Minibinder mutations against a BlaI/MecI/CopY family regulator

The target is a BlaI/MecI/CopY family transcriptional regulator from Actinomycetes.

Target sequence: MDADPDDLAGRGDSPDRGERRRPGGLEAVILTALRDAGRSLTPGQVRDLIAPEGGLSYSAVVTTLIRLHKKQAVTRRREGRSYRYGALVDAAGLVAQRMSALLNAEADHATVLRRFVHELDAGDEELLRRLLTDESGGPGADR

Starting binder sequence: RRRRLSGEERAEYIALYNEARELINRIFGDDPDLRQELLEAAEEALEEGDIPELRYLIRFLKEQQ

Co-folded model of the target and the binder:
């Protein structure tokens, strides 16, 4: 029933490490791949990133991308002779996605965050502090 | 699944391929680039003899009607 239940280590560990199950959660896996890529990808490129060893059909990727586009969860455009799909994010959103991916690649989030905050300049540190205490328009709180 | 197909299985997957092609052309006639992507997926499944793949594609196409 759950789309991708076992070994959801993607938040605190290497992503997609434990169970190599294909069914369920393909939409989430594709969305993650598009966000991590930070650029538009063809369905073939998406398949190659998600299942470099094979085992994922081209039609499964294409049909899922079509469904995501109908839900307005991805962008689609023709560039040259290829359809390309991209994550639905603005430029700041792309940077934020990359920052989240870097953090999630580490098992010890607390240490990473402590060091990140320590390296902020004073202006950014103050801005971050205000954002975290003011949740009305703040980052990540309403997701 | 690449397998050698019996005569009955060959007839079945050819029929499924033709059904998929008809659905694709009818449903996505106004989107030639998407139509072409789906036709390529059907052709790949045909070339590999992957009957479950063709059935999956047809189910998806029928959902789009």
């Amino acid at each position: 029933m759950d789309a991708d239940p076992d070994d959801l280590a993607g938040r605190g560990d290497s992503p997609d490490r434990g169970e190599r199950r294909r069914p369920g959660g393909l939409e989430a896996v594709i969305l993650t791949a598009l966000r991590d890529a930070g650029r538009s990808l063809t369905p073939g490129q998406v398949r190659d990133l998600i299942a470099p060893e094979g085992g994922l059909s081209y039609s499964a990727v294409v049909t899922t991308l079509i469904r995501l586009h109908k839900k307005q969860a991805v962008t689609r455009r023709r560039e040259g002779r290829s359809y390309r799909y991209g994550a639905l994010v603005d430029a700041a959103g792309l940077v934020a996605q990359r920052m989240s991916a870097l953090l999630n690649a580490e098992a010890d989030h607390a240490t990473v965050l402590r060091r990140f905050v320590h390296e902020l300049d004073a202006g950014d540190e103050e801005l971050l502090r205000r954002l975290l205490t003011d949740e009305s328009g703040g980052p990540g709180a309403d997701r | 699944r690449r397998r050698r197909l019996s005569g009955e299985e060959r007839a079945e997957y050819i029929a499924l391929y033709n059904e998929a092609r008809e659905l694709i052309n009818r449903i996505f006639g106004d989107d030639p680039d998407l139509r072409q992507e789906l036709l390529e997926a059907a052709e790949e499944a045909l070339e590999e003899g992957d009957i479950p793949e063709l059935r999956y594609l047809i189910r998806f196409l029928k959902e789009q009607q």

All structures and effects on binding described here come from computed models of the complex, not from measurements.

1. The first design puts threonine in place of the binder's Glu44, leucine in place of Phe60 and alanine in place of Glu63, and the predicted effect is negative. In the starting design, Glu44 forms a salt bridge with target Arg47 and lies against target Tyr58. Phe60 rests on the target's Thr63, Ile66 and Arg67, and Glu63 pairs with that same arginine. The mutant cannot be placed reliably on the target, and no one mutation can be blamed. The starting design stays.

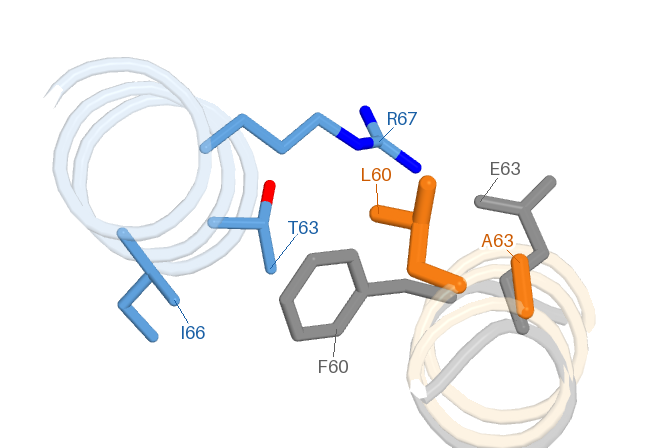
Leucine in place of Phe60 and alanine in place of Glu63, overlaid on the earlier pose by target Thr63, Ile66 and Arg67, with old side chains gray, new ones orange and target residues blue. Here and below, any dashes link polar atoms that lie close in one sampled model; the discussion ignores those that don't recur across predictions.

2. Threonine in place of Tyr56 has an essentially neutral predicted effect. The tyrosine, on binder helix 3, hydrogen-bonds to target Thr63, whereas the shorter threonine makes no lasting contact. Binder Glu53 gains a contact with target Ser57 and a hydrogen bond to the backbone of target Ala60, which may offset the loss. The mutation is not kept.

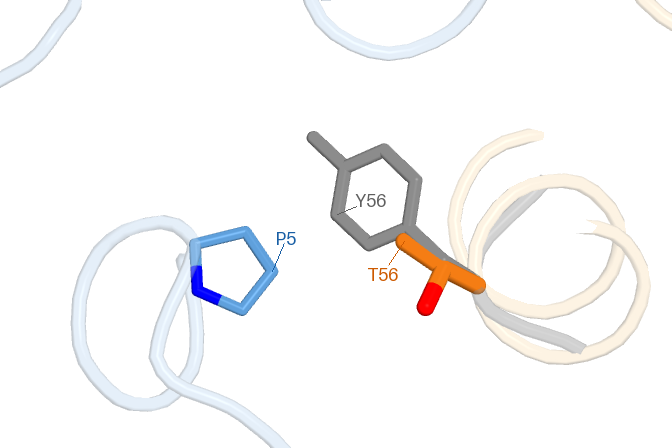
Threonine in place of Tyr56, with the old binder overlaid on the new pose and target Pro5 drawn.

3. With valine in place of Leu34, leucine in place of Glu44 and histidine in place of Phe60, the predicted effect is negative. Leu34, on binder helix 2, sits against target Ile66 and Tyr83, sharing the isoleucine with binder Phe60. A shorter side chain and a more polar ring may cover this hydrophobic patch less well, but there is no dependable model of the new contacts. The starting design remains the best so far.

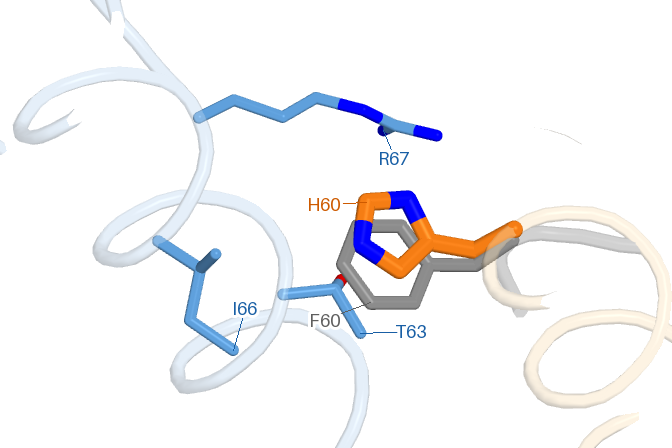
Histidine in place of Phe60, overlaid on the earlier pose by target Thr63, Ile66 and Arg67.

4. For asparagine in place of Glu44, the predicted effect is about neutral. Asparagine keeps the contact with target Tyr58 but loses the salt bridge to target Arg47, while binder Glu53 settles against target Ser57 and Ser59. The salt bridge therefore seems dispensable here. The mutation is not carried forward.

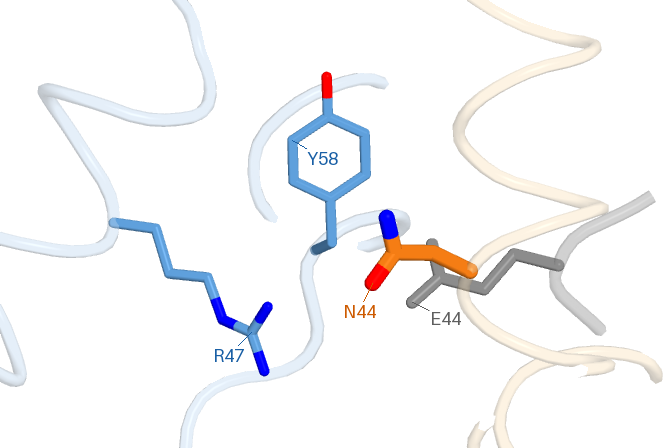
Asparagine in place of Glu44, beside target Arg47 and Tyr58.

5. Arginine in place of Glu40 and alanine in place of Pro52 have a strongly positive predicted effect. Glu40 only grazes target Tyr58, whereas the arginine lies against it, despite bringing a positive charge near target Arg47. Binder Glu37 also gains a contact with target Pro43. Neither residue at position 52 holds a contact with the target, though alanine could alter how helix 3 begins. Either mutation may be responsible, and both enter the best design so far.

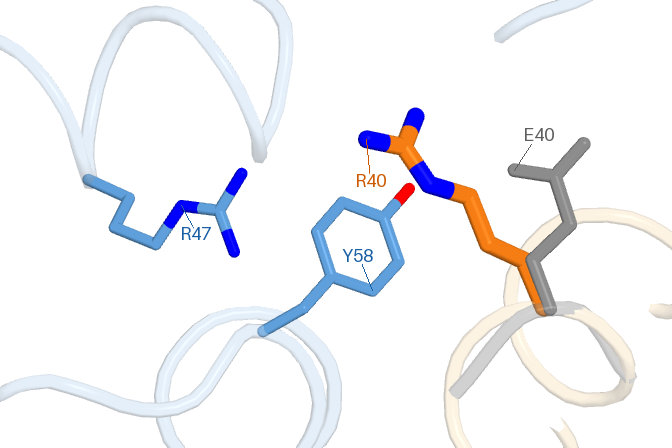
Arginine in place of Glu40 beside target Arg47 and Tyr58, with the old binder overlaid on the new pose.

6. The predicted effect of methionine in place of Phe60 is strongly negative. The phenyl ring spans Thr63, Ile66 and Arg67 on a target helix, and without it the model finds no convincing arrangement of the two proteins. Methionine is also hydrophobic, so this lone mutation suggests that the site needs the ring's broad, rigid shape. Phe60 stays.

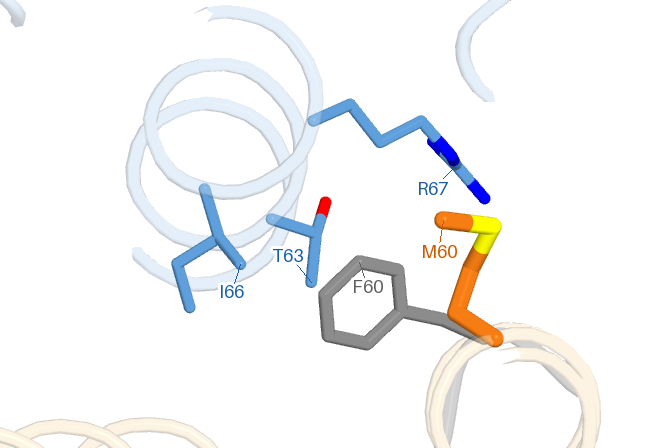
Methionine in place of Phe60, overlaid on the earlier pose by target Thr63, Ile66 and Arg67.

7. This design has histidine in place of Glu37, tyrosine in place of Phe60 and leucine in place of Glu63, with a large negative predicted effect. In the best design so far, Glu37 touches target Pro43 and hydrogen-bonds to the backbone of target Tyr83, while Glu63 has no stable partner. The mutant's placement is uncertain. Tyrosine's hydroxyl may fit poorly where Phe60 meets the target helix, but the other mutations could matter as much. All three are dropped.

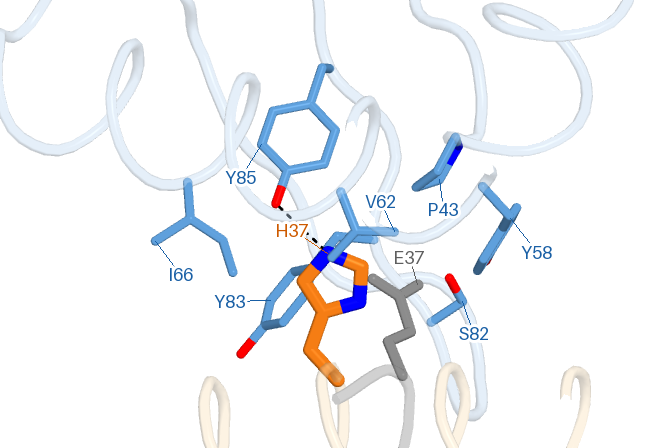
Histidine in place of Glu37, with target residues including Pro43, Val62 and Tyr83.

8. With glycine in place of Asp33, the predicted effect is positive. The aspartate touches target Arg78, Arg81 and Tyr83 and forms a salt bridge with Arg78, while glycine only skims that region. Binder Leu34 now reaches target Arg76, and binder Glu37 reaches target Val62, so removing the side chain may let helix 2 seat better. Gly33 is carried forward.

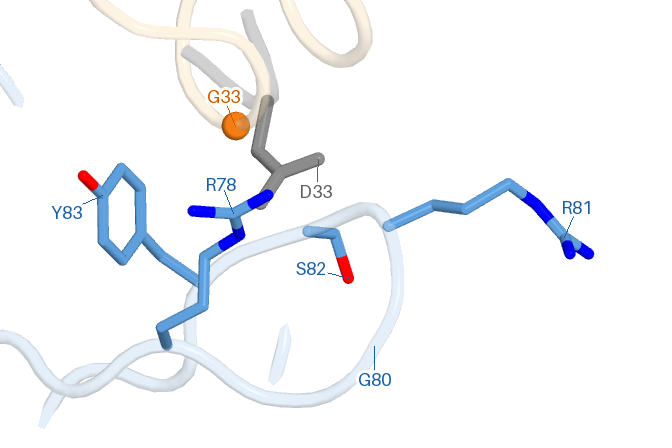
Glycine in place of Asp33, near target Arg78, Arg81, Ser82 and Tyr83.

9. Lysine in place of Arg40, together with leucine in place of Phe60, gives a strongly negative predicted effect. The old side chains cover target Tyr58 and the patch around target Ile66, respectively, and the new contacts cannot be modelled with confidence. Lysine preserves the charge, so the lost ring is the likelier cause in view of design 6. Neither mutation is kept.

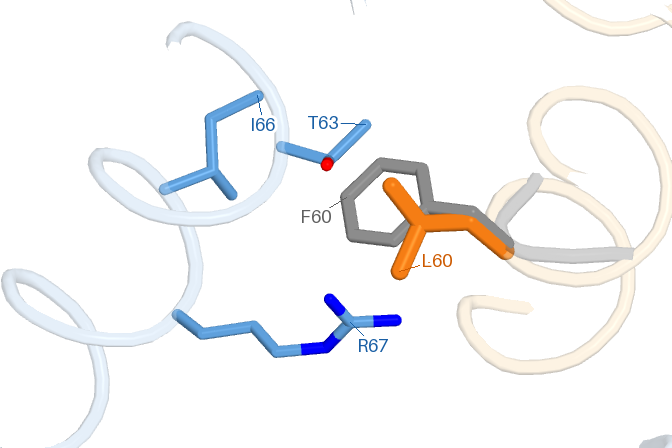
Leucine in place of Phe60, overlaid on the earlier pose by target Thr63, Ile66 and Arg67.

10. For leucine in place of Glu53 and asparagine in place of Phe60, the predicted effect is large and negative. No trustworthy complex emerges. Leucine's side chain cannot make Glu53's hydrogen bonds to target Ser57 and Ser59, and asparagine offers little of the nonpolar surface that Phe60 presents to target Ile66. Both losses may contribute, and the design is set aside.

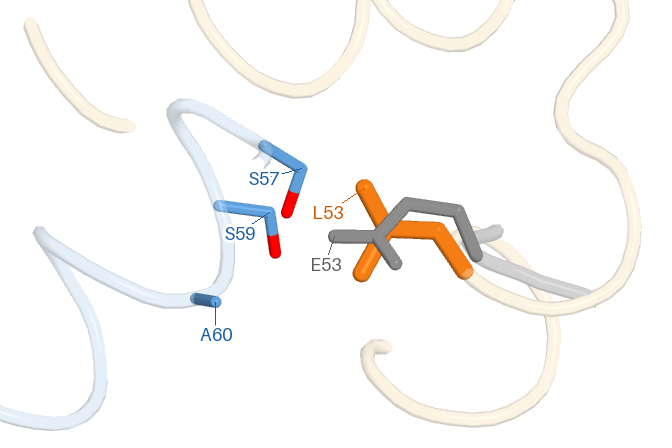
Leucine in place of Glu53, overlaid on the earlier pose by target Ser57, Ser59 and Ala60.

11. Valine in place of Ala11 and leucine in place of Glu37 have a positive predicted effect. Leucine gives up the glutamate's hydrogen bonds to target Tyr85 and the Tyr83 backbone, along with its contact with target Ser82. It still nestles against the target's Pro43, Val62 and Tyr83, a largely nonpolar group that may suit it better than a carboxylate. Binder Asp31 also regains a salt bridge with target Arg76. Position 11, on helix 1, has no steady partner on the target before or after, though an indirect contribution is possible. Both mutations are kept.

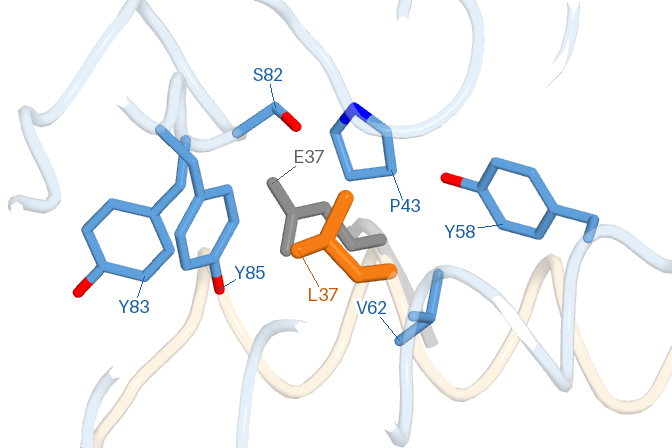
Leucine in place of Glu37, with target residues including Pro43, Val62, Tyr83 and Tyr85.

12. With leucine in place of Asp31 and glutamine in place of both Glu44 and Glu53, the predicted effect is strongly negative. Asp31, in a binder loop, pairs with target Arg76 and hydrogen-bonds to target Tyr83. Glu44 pairs with target Arg47, and Glu53 hydrogen-bonds to target Ser57. Removing three negative charges may spoil the match to this arginine-rich surface, but the mutant's position is too uncertain to show it. The best design so far is unchanged.

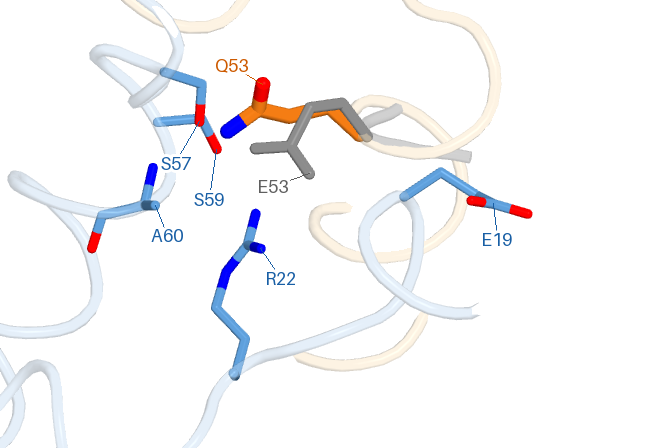
Glutamine in place of Glu53, overlaid on the earlier pose with target residues including Ser57 and Ser59.

13. Histidine in place of both Ala52 and Glu53 has a negative predicted effect. Position 52 still makes no persistent contact. His53 touches target Ser57 but lacks the glutamate's hydrogen bond, and binder Leu37 loses its contact with target Val62. These losses plausibly account for the result, and neither histidine is retained.

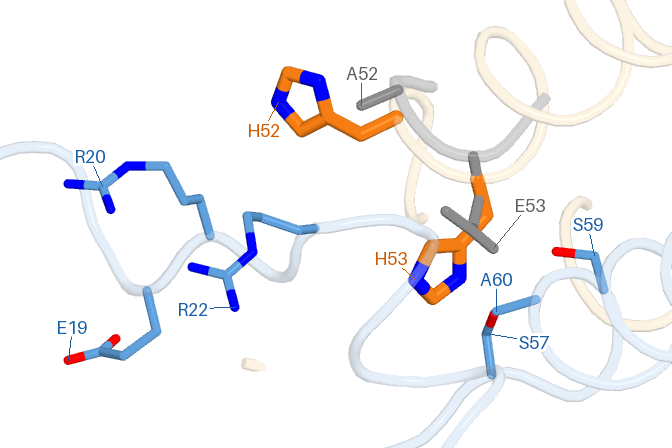
Histidines in place of Ala52 and Glu53, with target residues including Arg22, Ser57 and Ser59.

14. This design carries phenylalanine in place of Asp31 and threonine in place of Phe60, and its predicted effect is strongly negative. It removes both the carboxylate that engages target Arg76 and Tyr83 and the ring that covers target Thr63, Ile66 and Arg67. Either loss could explain why the model cannot settle on a placement. The design is discarded.

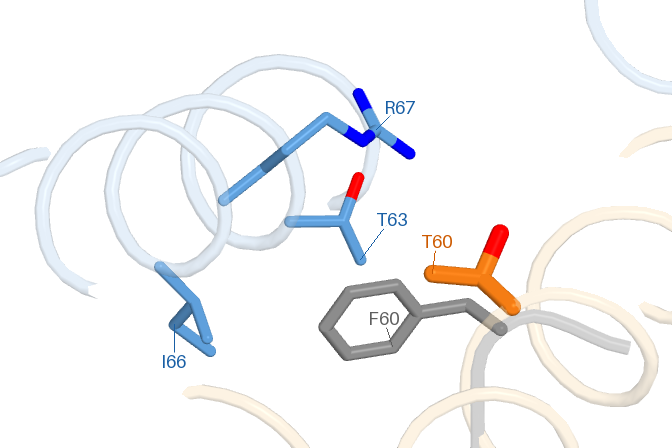
Threonine in place of Phe60, by target Thr63, Ile66 and Arg67.

15. The predicted effect of phenylalanine in place of Leu38 and proline in place of Arg40 is strongly negative. Phe38 touches target Val62 and Ile66 as leucine does, but Pro40 hardly reaches target Tyr58. Elsewhere, binder Leu34 leaves target Ile66, Glu44 leaves target Tyr58, and Glu63 loses its salt bridge to target Arg67. Such scattered losses suggest that helix 2 is distorted by the proline or displaced by the bulkier ring. Leu38 and Arg40 stay.

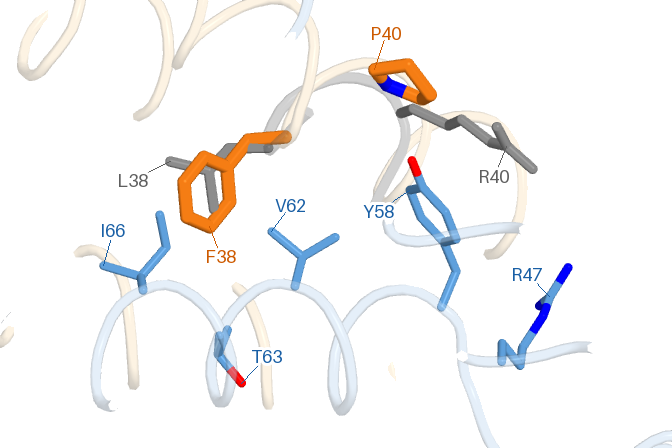
Phenylalanine in place of Leu38 and proline in place of Arg40, with target residues including Tyr58, Val62 and Ile66.

16. For valine in place of Glu44, the predicted effect is negative. Valine still touches target Tyr58, while target Arg47 pairs with binder Glu48 instead and is no longer close to binder Arg40. Binder Ala41 gains a contact with target Val62, but Leu37 loses target Tyr83. Asparagine gives up the same salt bridge harmlessly in design 4, so valine's poor fit to a helix or the lost Leu37 contact is a likelier cause. Glu44 is retained.

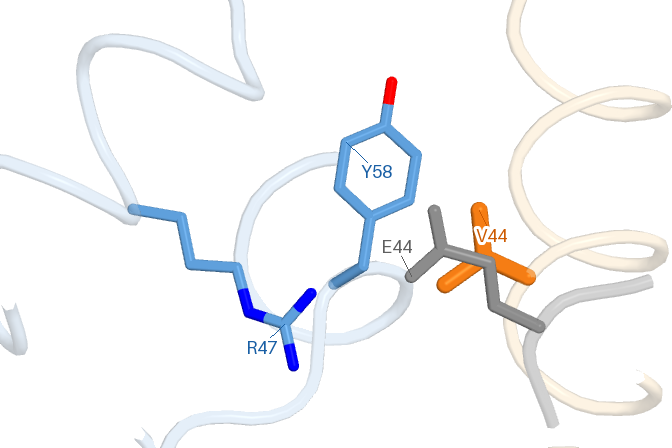
Valine in place of Glu44, beside target Arg47 and Tyr58.

17. Threonine in place of Ala20, tyrosine in place of Gln36 and aspartate in place of Glu53 have a positive predicted effect. Gln36 only brushes target Arg81, whereas tyrosine lies against both Arg81 and Ser82. Asp53 keeps the charge and the hydrogen bond to target Ser57 and adds one to target Ser59. Position 20 makes no regular contact in either form. The binder shifts, bringing its Leu57 against target Ser59 and taking its Arg40 away from target Arg47. The gain cannot be assigned to one mutation, and all three are kept.

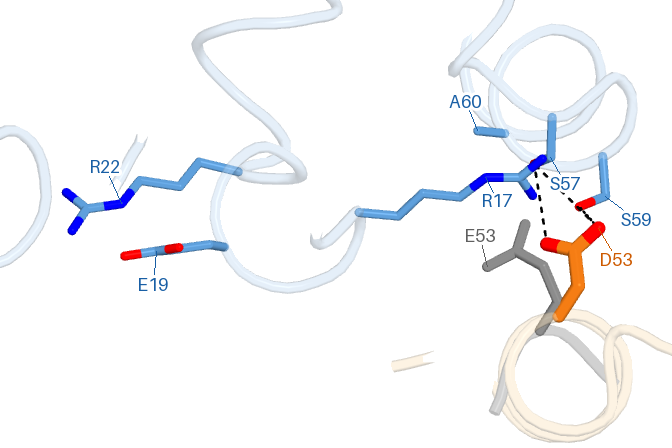
Aspartate in place of Glu53, with target residues including Arg17, Ser57 and Ser59.

Design 17 is the best overall, with a confidently modelled interface and a large predicted gain over the start. It carries Val11, Thr20, Gly33, Tyr36, Leu37, Arg40, Ala52 and Asp53.

Final binder sequence: RRRRLSGEERVEYIALYNETRELINRIFGDDPGLRYLLLRAAEEALEEGDIADLRYLIRFLKEQQ

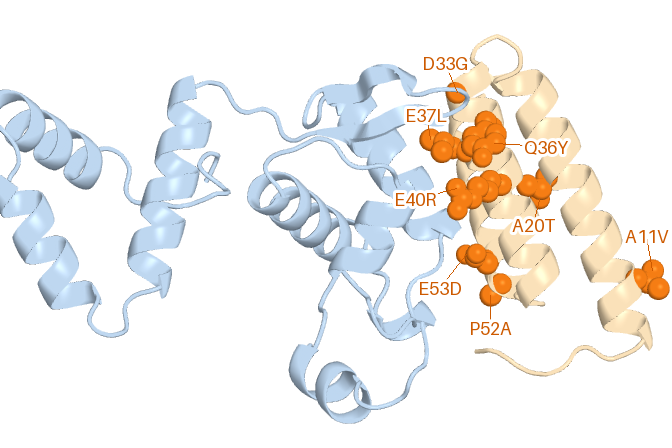
The whole final complex, with the target pale blue, the binder pale orange and side chains that differ from the start as orange spheres.

The predictions favor a binder whose helices 2 and 3 present a hydrophobic center. Phenylalanine at position 60, over target Thr63, Ile66 and Arg67, is the clearest preference, since every design that replaces it fares worse. Leucines at 34, 37 and 38 together cover target Pro43, Val62, Ile66 and Tyr83. Binder Arg40 and Ala41 lie against target Tyr58, and the favored design pairs a minimal residue at 33 with an aromatic one at 36, beside target Arg81.

Around that center, the models favor acidic and polar binder residues: Asp31 for target Arg76 and Tyr83, Asp50 for target Arg17, Asp53 for target Ser57 and Ser59, Glu63 for target Arg67, and Gln64 for target Lys70. The Glu44 salt bridge and the Tyr56 hydrogen bond each appear dispensable in the starting design. Single mutations argue against methionine at 60 and valine at 44. Combined mutations argue, less directly, against removing the carboxylates at 31 and 53, enlarging position 38 or putting proline within helix 2.